Designing a minibinder against Actinomycetes NIF3

The chemical problem at this site on NIF3 (NGG1p interacting factor 3) is how to grip a surface with so few large side chains. Its helices present mostly alanine methyl groups, while the neighbouring loops add prolines and a few polar and charged residues. The starting design, an 84-residue minibinder, meets this surface with side chains from four strands.

Target sequence: MTSARPDAPGSEGSRPLAPDASPPGRPTRSSGPLDVLVFYSPVEATETVLAAVFAAGAGAIGDYTECAWLVEGSGRFRPGSGARPAIGQVGELEELPEHRVEVVLPRHRRREVVAALRAAHPYEEPAFHVLETADIDPA

Starting binder sequence: GVEILQLSVGRLGDRTIAVIIFRDDDSDPPSSGVARITMIAENGRIVEVLDIVFAILEGPDLPEEVREDFLEEAYERIEEELQQ

Modelled complex:
Amino acid sequence: MTSARPDAPGSEGSRPLAPDASPPGRPTRSSGPLDVLVFYSPVEATETVLAAVFAAGAGAIGDYTECAWLVEGSGRFRPGSGARPAIGQVGELEELPEHRVEVVLPRHRRREVVAALRAAHPYEEPAFHVLETADIDPA
Amino acid sequence: GVEILQLSVGRLGDRTIAVIIFRDDDSDPPSSGVARITMIAENGRIVEVLDIVFAILEGPDLPEEVREDFLEEAYERIEEELQQ
């Protein structure tokens, strides 16, 4: 009996966040499905939030670690009466420089990555969403 | 005890924010997580701690005494960082 498929999502080895060194191709290897975390942070906090999500397992693409894409823009919000804002005052519109950040993550680490984001992010209610990627290497 | 793997200290507005990545190898299984400490700091010293958030990412919660010991070490490391 010859198995054409190597490991399921992620390899068992201790690799530099690239759990699978096998070449892509036949369904012999799959590193498991990926998600993309998109989050928004004040520009001063981005490095800190990235460190936390990387520690939770995000940001690995092959043998590359700490991978992210970011663009600077302007964030805006108005804290409501029940808010306890880190920046600004209840009822007043705030505008400030923010990064929009994209980071890949293994789908099975979604809960931990989101928990790390919420813990490290300075805002009470961080703006973020998670996108599921299509499977392009059939199982 | 709890090991601090990474400490980042920065400012946001008039507040100082520290984010700590930690691991506790004394639990079974080992615990790891993120802590954020929001504070007022002046002249390289913590004047007031405003908020503390813990998130356990792997393993069990930290017992209260372990959290307290960790926070004492964290405050010292934060002040060392602020005084550089």

Every structure and every effect on binding described here is computed by a model, not measured. Each mutant is made from, and compared with, the best design so far, called the template.

Mutant 1. V34Y changes binder Val34, which rests on target Ala52, Ala116, Ala119 and Ala120 from the third strand. The thing to know about V34Y is that it is predicted to weaken the interaction greatly. No reliable pose emerges, probably because a tyrosine ring cannot fit where valine already reaches the helices.

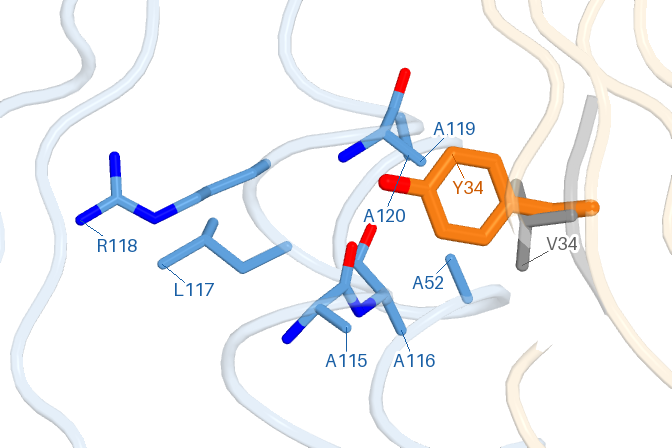
V34Y overlaid on the template's pose near target Ala52, Ala116, Ala119 and Ala120, with the old side chain gray, the new one orange and target residues blue. Dashes in these pictures mark polar contacts in a single prediction; the text counts only contacts that most of the models share.

Mutant 2. V34I adds one carbon to the same valine, among the same four alanines. Predicted affinity stays about as it is, so valine remains. Isoleucine keeps target Ala52, Ala116 and Ala119 but loses Ala120, and binder Leu57 loses target Ala115. The similar branched shape seems to be tolerated without adding useful packing.

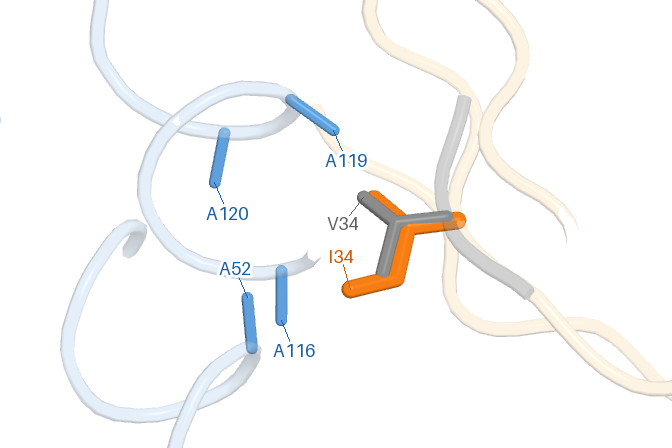
V34I with target Ala52, Ala116, Ala119 and Ala120.

Mutant 3. M39S replaces binder Met39, a third-strand residue with no steady target contact. The bottom line on M39S is much poorer predicted binding. The complex cannot be modelled with confidence, and interface contacts do not explain why. The binder's own fold may need a sizeable nonpolar side chain here.

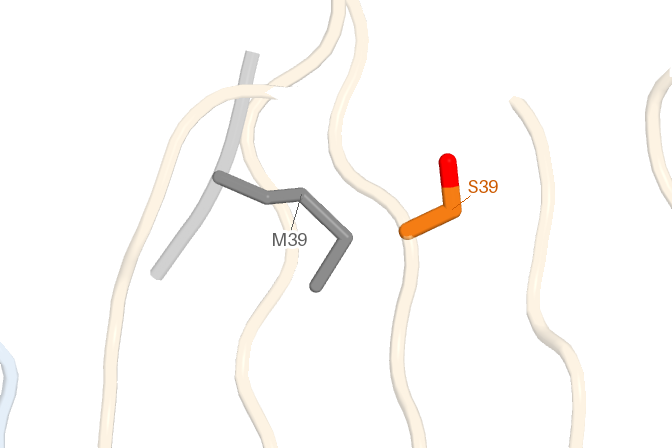
M39S overlaid on the template's pose, with no target residue close enough to draw.

Mutant 4. L57R changes binder Leu57, on the fourth strand, which lies against target Ala56, Glu112, Ala115 and Ala116. With L57R, predicted binding weakens sharply. No dependable pose is found. Although Glu112 offers an opposite charge, the patch is mostly methyl groups, which probably suit leucine better than a long, charged arginine.

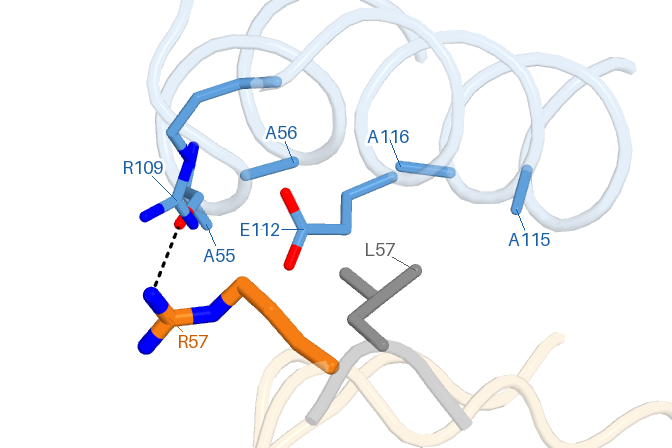
L57R with target Ala56, Arg109, Glu112, Ala115 and Ala116.

Mutant 5. I17F changes binder Ile17, on the second strand, which only grazes target Pro122. Built into the template, I17F tightens predicted binding and is carried forward. The phenylalanine contacts target Ala45 and Thr48, so its ring probably covers surface that isoleucine cannot reach.

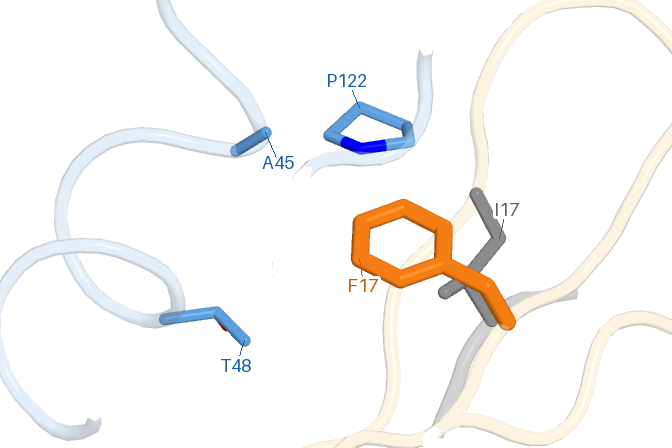
I17F with target Ala45, Thr48 and Pro122.

Mutant 6. M39L returns to binder Met39, which has no lasting contact with the target. The predicted call on M39L is better, and it joins the template. Leucine makes no steady contact either, so the benefit is presumably indirect. Together with the serine result, this suggests that a nonpolar side chain here supports the binder's fold, with leucine fitting best.

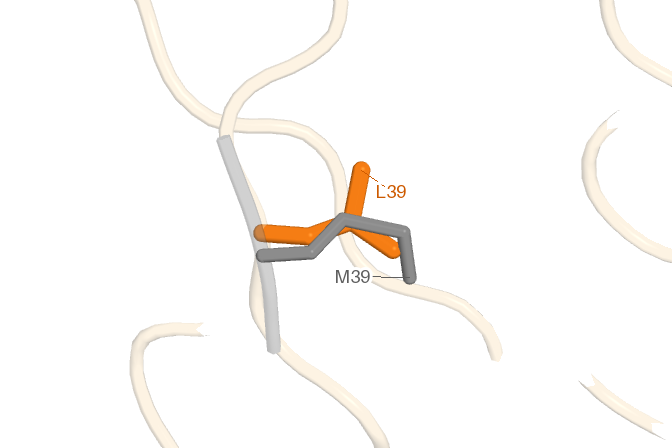
M39L, with no target residue near enough to show.

Mutant 7. F17E puts an acid in place of binder Phe17, which lies on target Ala45 and Thr48. This change is predicted to weaken the interaction severely. Glutamate touches only target Pro122. Binder Ile21 also loses target Ala52, while binder Arg36 gains packing against target Ala119. The likely costs are the missing ring and a negative charge near target Glu44.

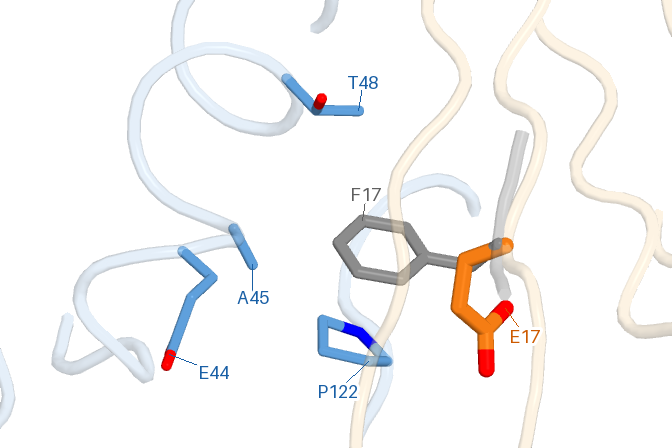
F17E with target Glu44, Ala45, Thr48 and Pro122.

Mutant 8. R36W replaces binder Arg36, on the third strand, which hydrogen-bonds to the backbone of target Ala119 and His121 and leans on His121. Note that R36W greatly lowers predicted affinity. The model settles on no trustworthy pose. Arginine can reach backbone carbonyls at the end of a helix with several hydrogen-bond donors, which a rigid indole probably cannot replace.

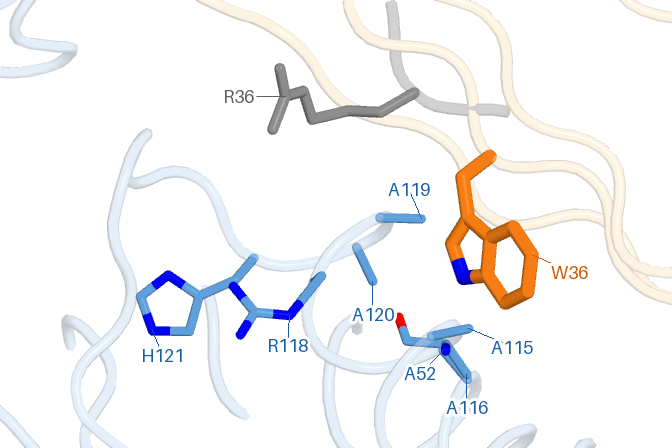
R36W with target Arg118, Ala119, Ala120 and His121.

Mutant 9. P29I changes binder Pro29, a loop residue without steady target contact. The bottom line is far poorer predicted binding. The pose becomes uncertain, though there is no lost contact to account for it. Proline restricts the backbone and may hold this loop in a shape the binder needs.

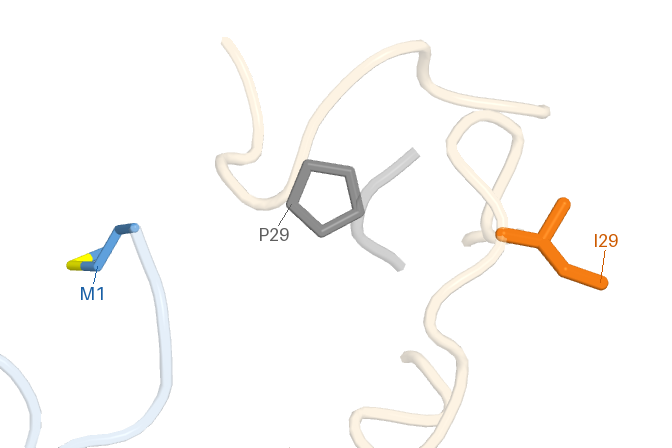
P29I overlaid on the template's pose, with target Met1.

Mutant 10. L12N changes binder Leu12, on the first strand, which nestles among target Pro42, Ile87, Pro122 and Tyr123. With L12N, predicted binding falls steeply. Asparagine keeps Ile87 and Pro122 but loses the other two, while binder Phe17 picks up Pro122. A polar amide is probably a poor match for this nonpolar cluster.

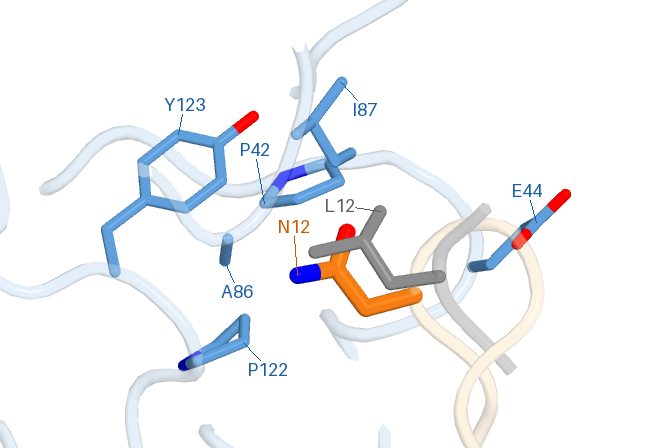
L12N with target Pro42, Ile87, Pro122 and Tyr123.

Mutant 11. G10I adds a side chain at binder Gly10, a first-strand position with no steady target contact. In the template, G10I tightens predicted binding, and it is kept. Isoleucine contacts target Glu44, Ala45 and Thr48, while binder Phe17 trades Ala45 and Thr48 for target Ala86 and Pro122. Binder Leu12 gains target Glu44, and binder Ile21 loses target Ala52. Isoleucine probably fills a gap over the helix and frees the ring to cover the loops, and its branched shape also suits a strand.

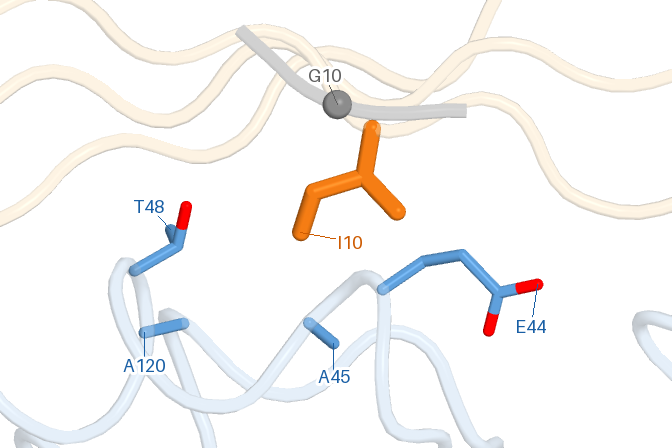
G10I with target Glu44, Ala45, Thr48 and Ala120.

Mutant 12. F17Y adds a hydroxyl to binder Phe17, now against target Ala86 and Pro122. The predicted call is no real difference, so phenylalanine stays. Tyrosine keeps both contacts, suggesting that the ring does the work.

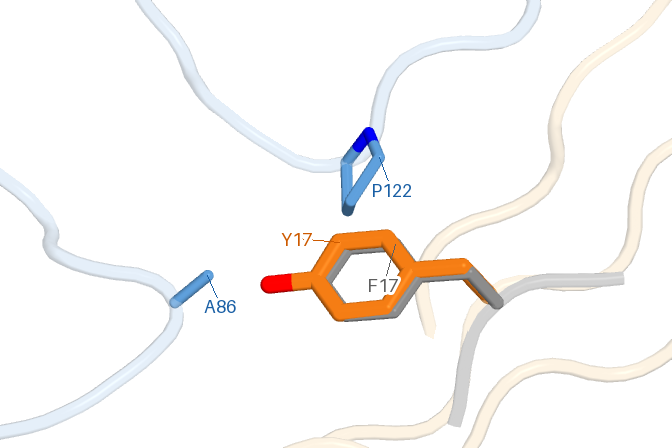
F17Y with target Ala86 and Pro122.

Mutant 13. Q6S shortens binder Gln6, on the first strand, which just brushes target Ala51. Q6S is predicted to leave the interaction essentially alone, and it is not adopted. Serine has no steady contact, so the glutamine's light touch probably contributes little.

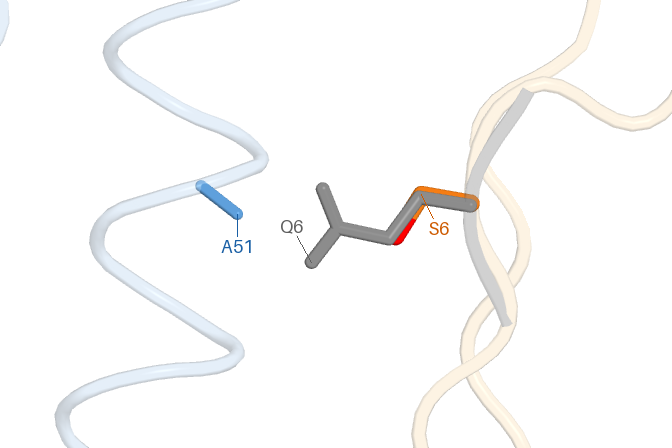
Q6S with target Ala51.

Mutant 14. L12Y enlarges binder Leu12, which in this template touches target Pro42, Glu44 and Pro122. Predicted affinity is much weaker with this change. No convincing pose is obtained. Taken with the asparagine result, this suggests a position that needs a nonpolar side chain of about leucine's size.

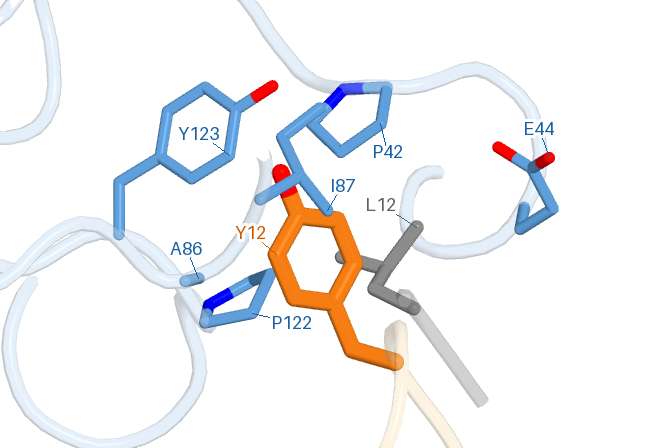
L12Y overlaid on the template's pose, with target Pro42, Glu44, Ile87, Pro122 and Tyr123.

Mutant 15. R15A trims binder Arg15, on the second strand, which skims target Arg84, Pro85 and Ala86. The bottom line is that predicted binding is about the same, and the template is unchanged. Alanine makes no steady contact, and binder Val34 loses target Ala120. The arginine seems too peripheral to matter much.

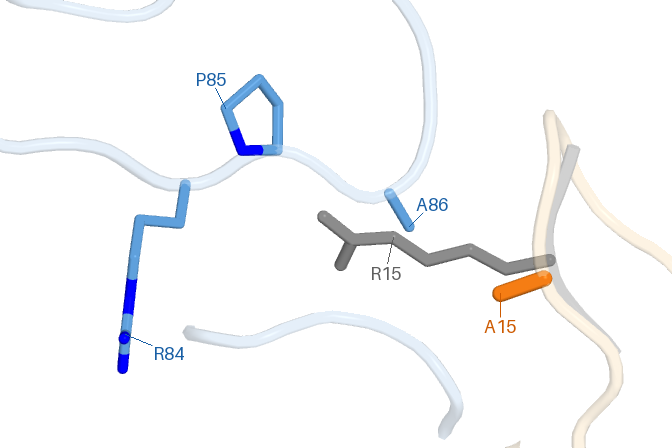
R15A with target Arg84, Pro85 and Ala86.

Mutant 16. I10F puts a ring at binder Ile10, which sits on target Glu44, Ala45 and Thr48. With I10F, predicted binding weakens greatly. The pose shifts and the new ring finds no steady contact. Binder Leu12, Phe17 and Val34 lose target Glu44, Ala86 and Ala120, respectively. The gap that takes isoleucine is probably too tight for a rigid ring.

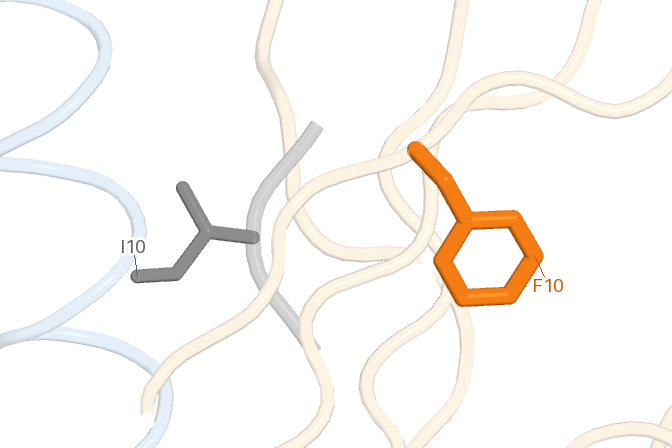
I10F with the old binder laid onto the new pose and no target residue close enough to draw.

Mutant 17. V34W changes binder Val34, now touching target Ala52, Ala119 and Ala120. Introduced into the template, V34W drastically loosens predicted binding. As with tyrosine, the binder cannot be placed reliably. Since isoleucine is tolerated, the limit appears to be bulk.

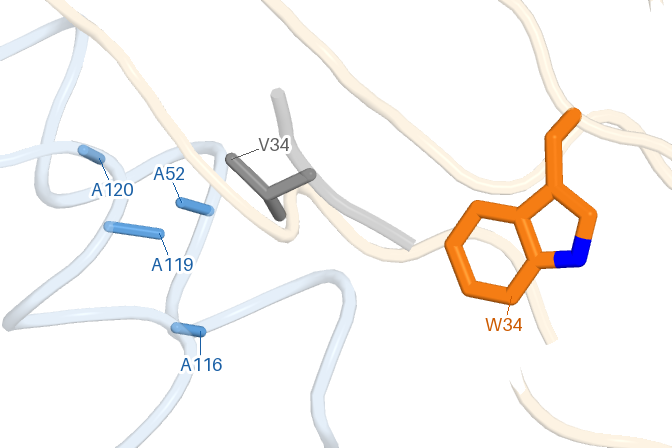
V34W overlaid on the template's pose, with target Ala52, Ala116, Ala119 and Ala120.

Mutant 18. I10M swaps binder Ile10, on target Glu44, Ala45 and Thr48, for an unbranched side chain. The predicted call is little difference, so isoleucine stays. Methionine keeps Ala45 and Thr48 and exchanges Glu44 for target Pro122, while binder Val34 loses target Ala120. Its flexibility probably lets it fit where phenylalanine cannot.

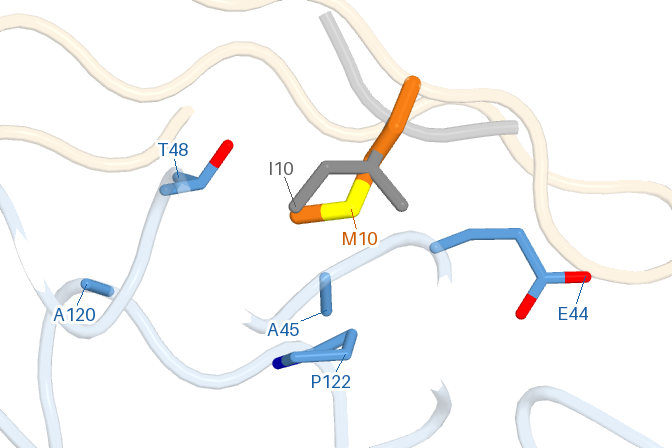
I10M with target Glu44, Ala45, Thr48, Ala120 and Pro122.

The best design is G10I+I17F+M39L. It has a confidently modelled interface and is predicted to bind far better than the starting design.

Final binder sequence: GVEILQLSVIRLGDRTFAVIIFRDDDSDPPSSGVARITLIAENGRIVEVLDIVFAILEGPDLPEEVREDFLEEAYERIEEELQQ

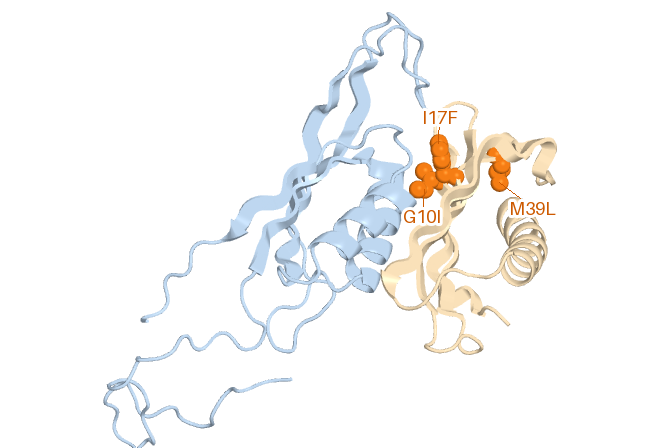
The final complex, with the target pale blue, the binder pale orange and the side chains that differ from the start as orange spheres.

The predictions favor nonpolar side chains sized to the space available on this target. Binder position 10 takes isoleucine or methionine over target Ala45 and Thr48, and position 34 takes valine or isoleucine against the helical alanines. Leucine suits position 12, by target Pro42 and Pro122, and position 57, by target Ala56 and Ala116. Position 17 favors phenylalanine or tyrosine, lying on target Ala86 and Pro122.

Binder Arg36 is worth keeping for its hydrogen bonds, which in the final model reach the backbone of target Arg118, Ala119 and His121. Binder Glu58 forms a salt bridge with target Arg109, and binder Ser8, Val19, Ile21, Val53 and Ala55 complete the packing, though none of these is tested. Binder Leu39 and Pro29 are favored despite having no steady target contact, while positions 6 and 15 tolerate smaller residues.

The predictions argue against aromatic rings at binder positions 10, 12, 34 and 36, an amide at 12, an acid at 17, arginine at 57, isoleucine at 29 and serine at 39.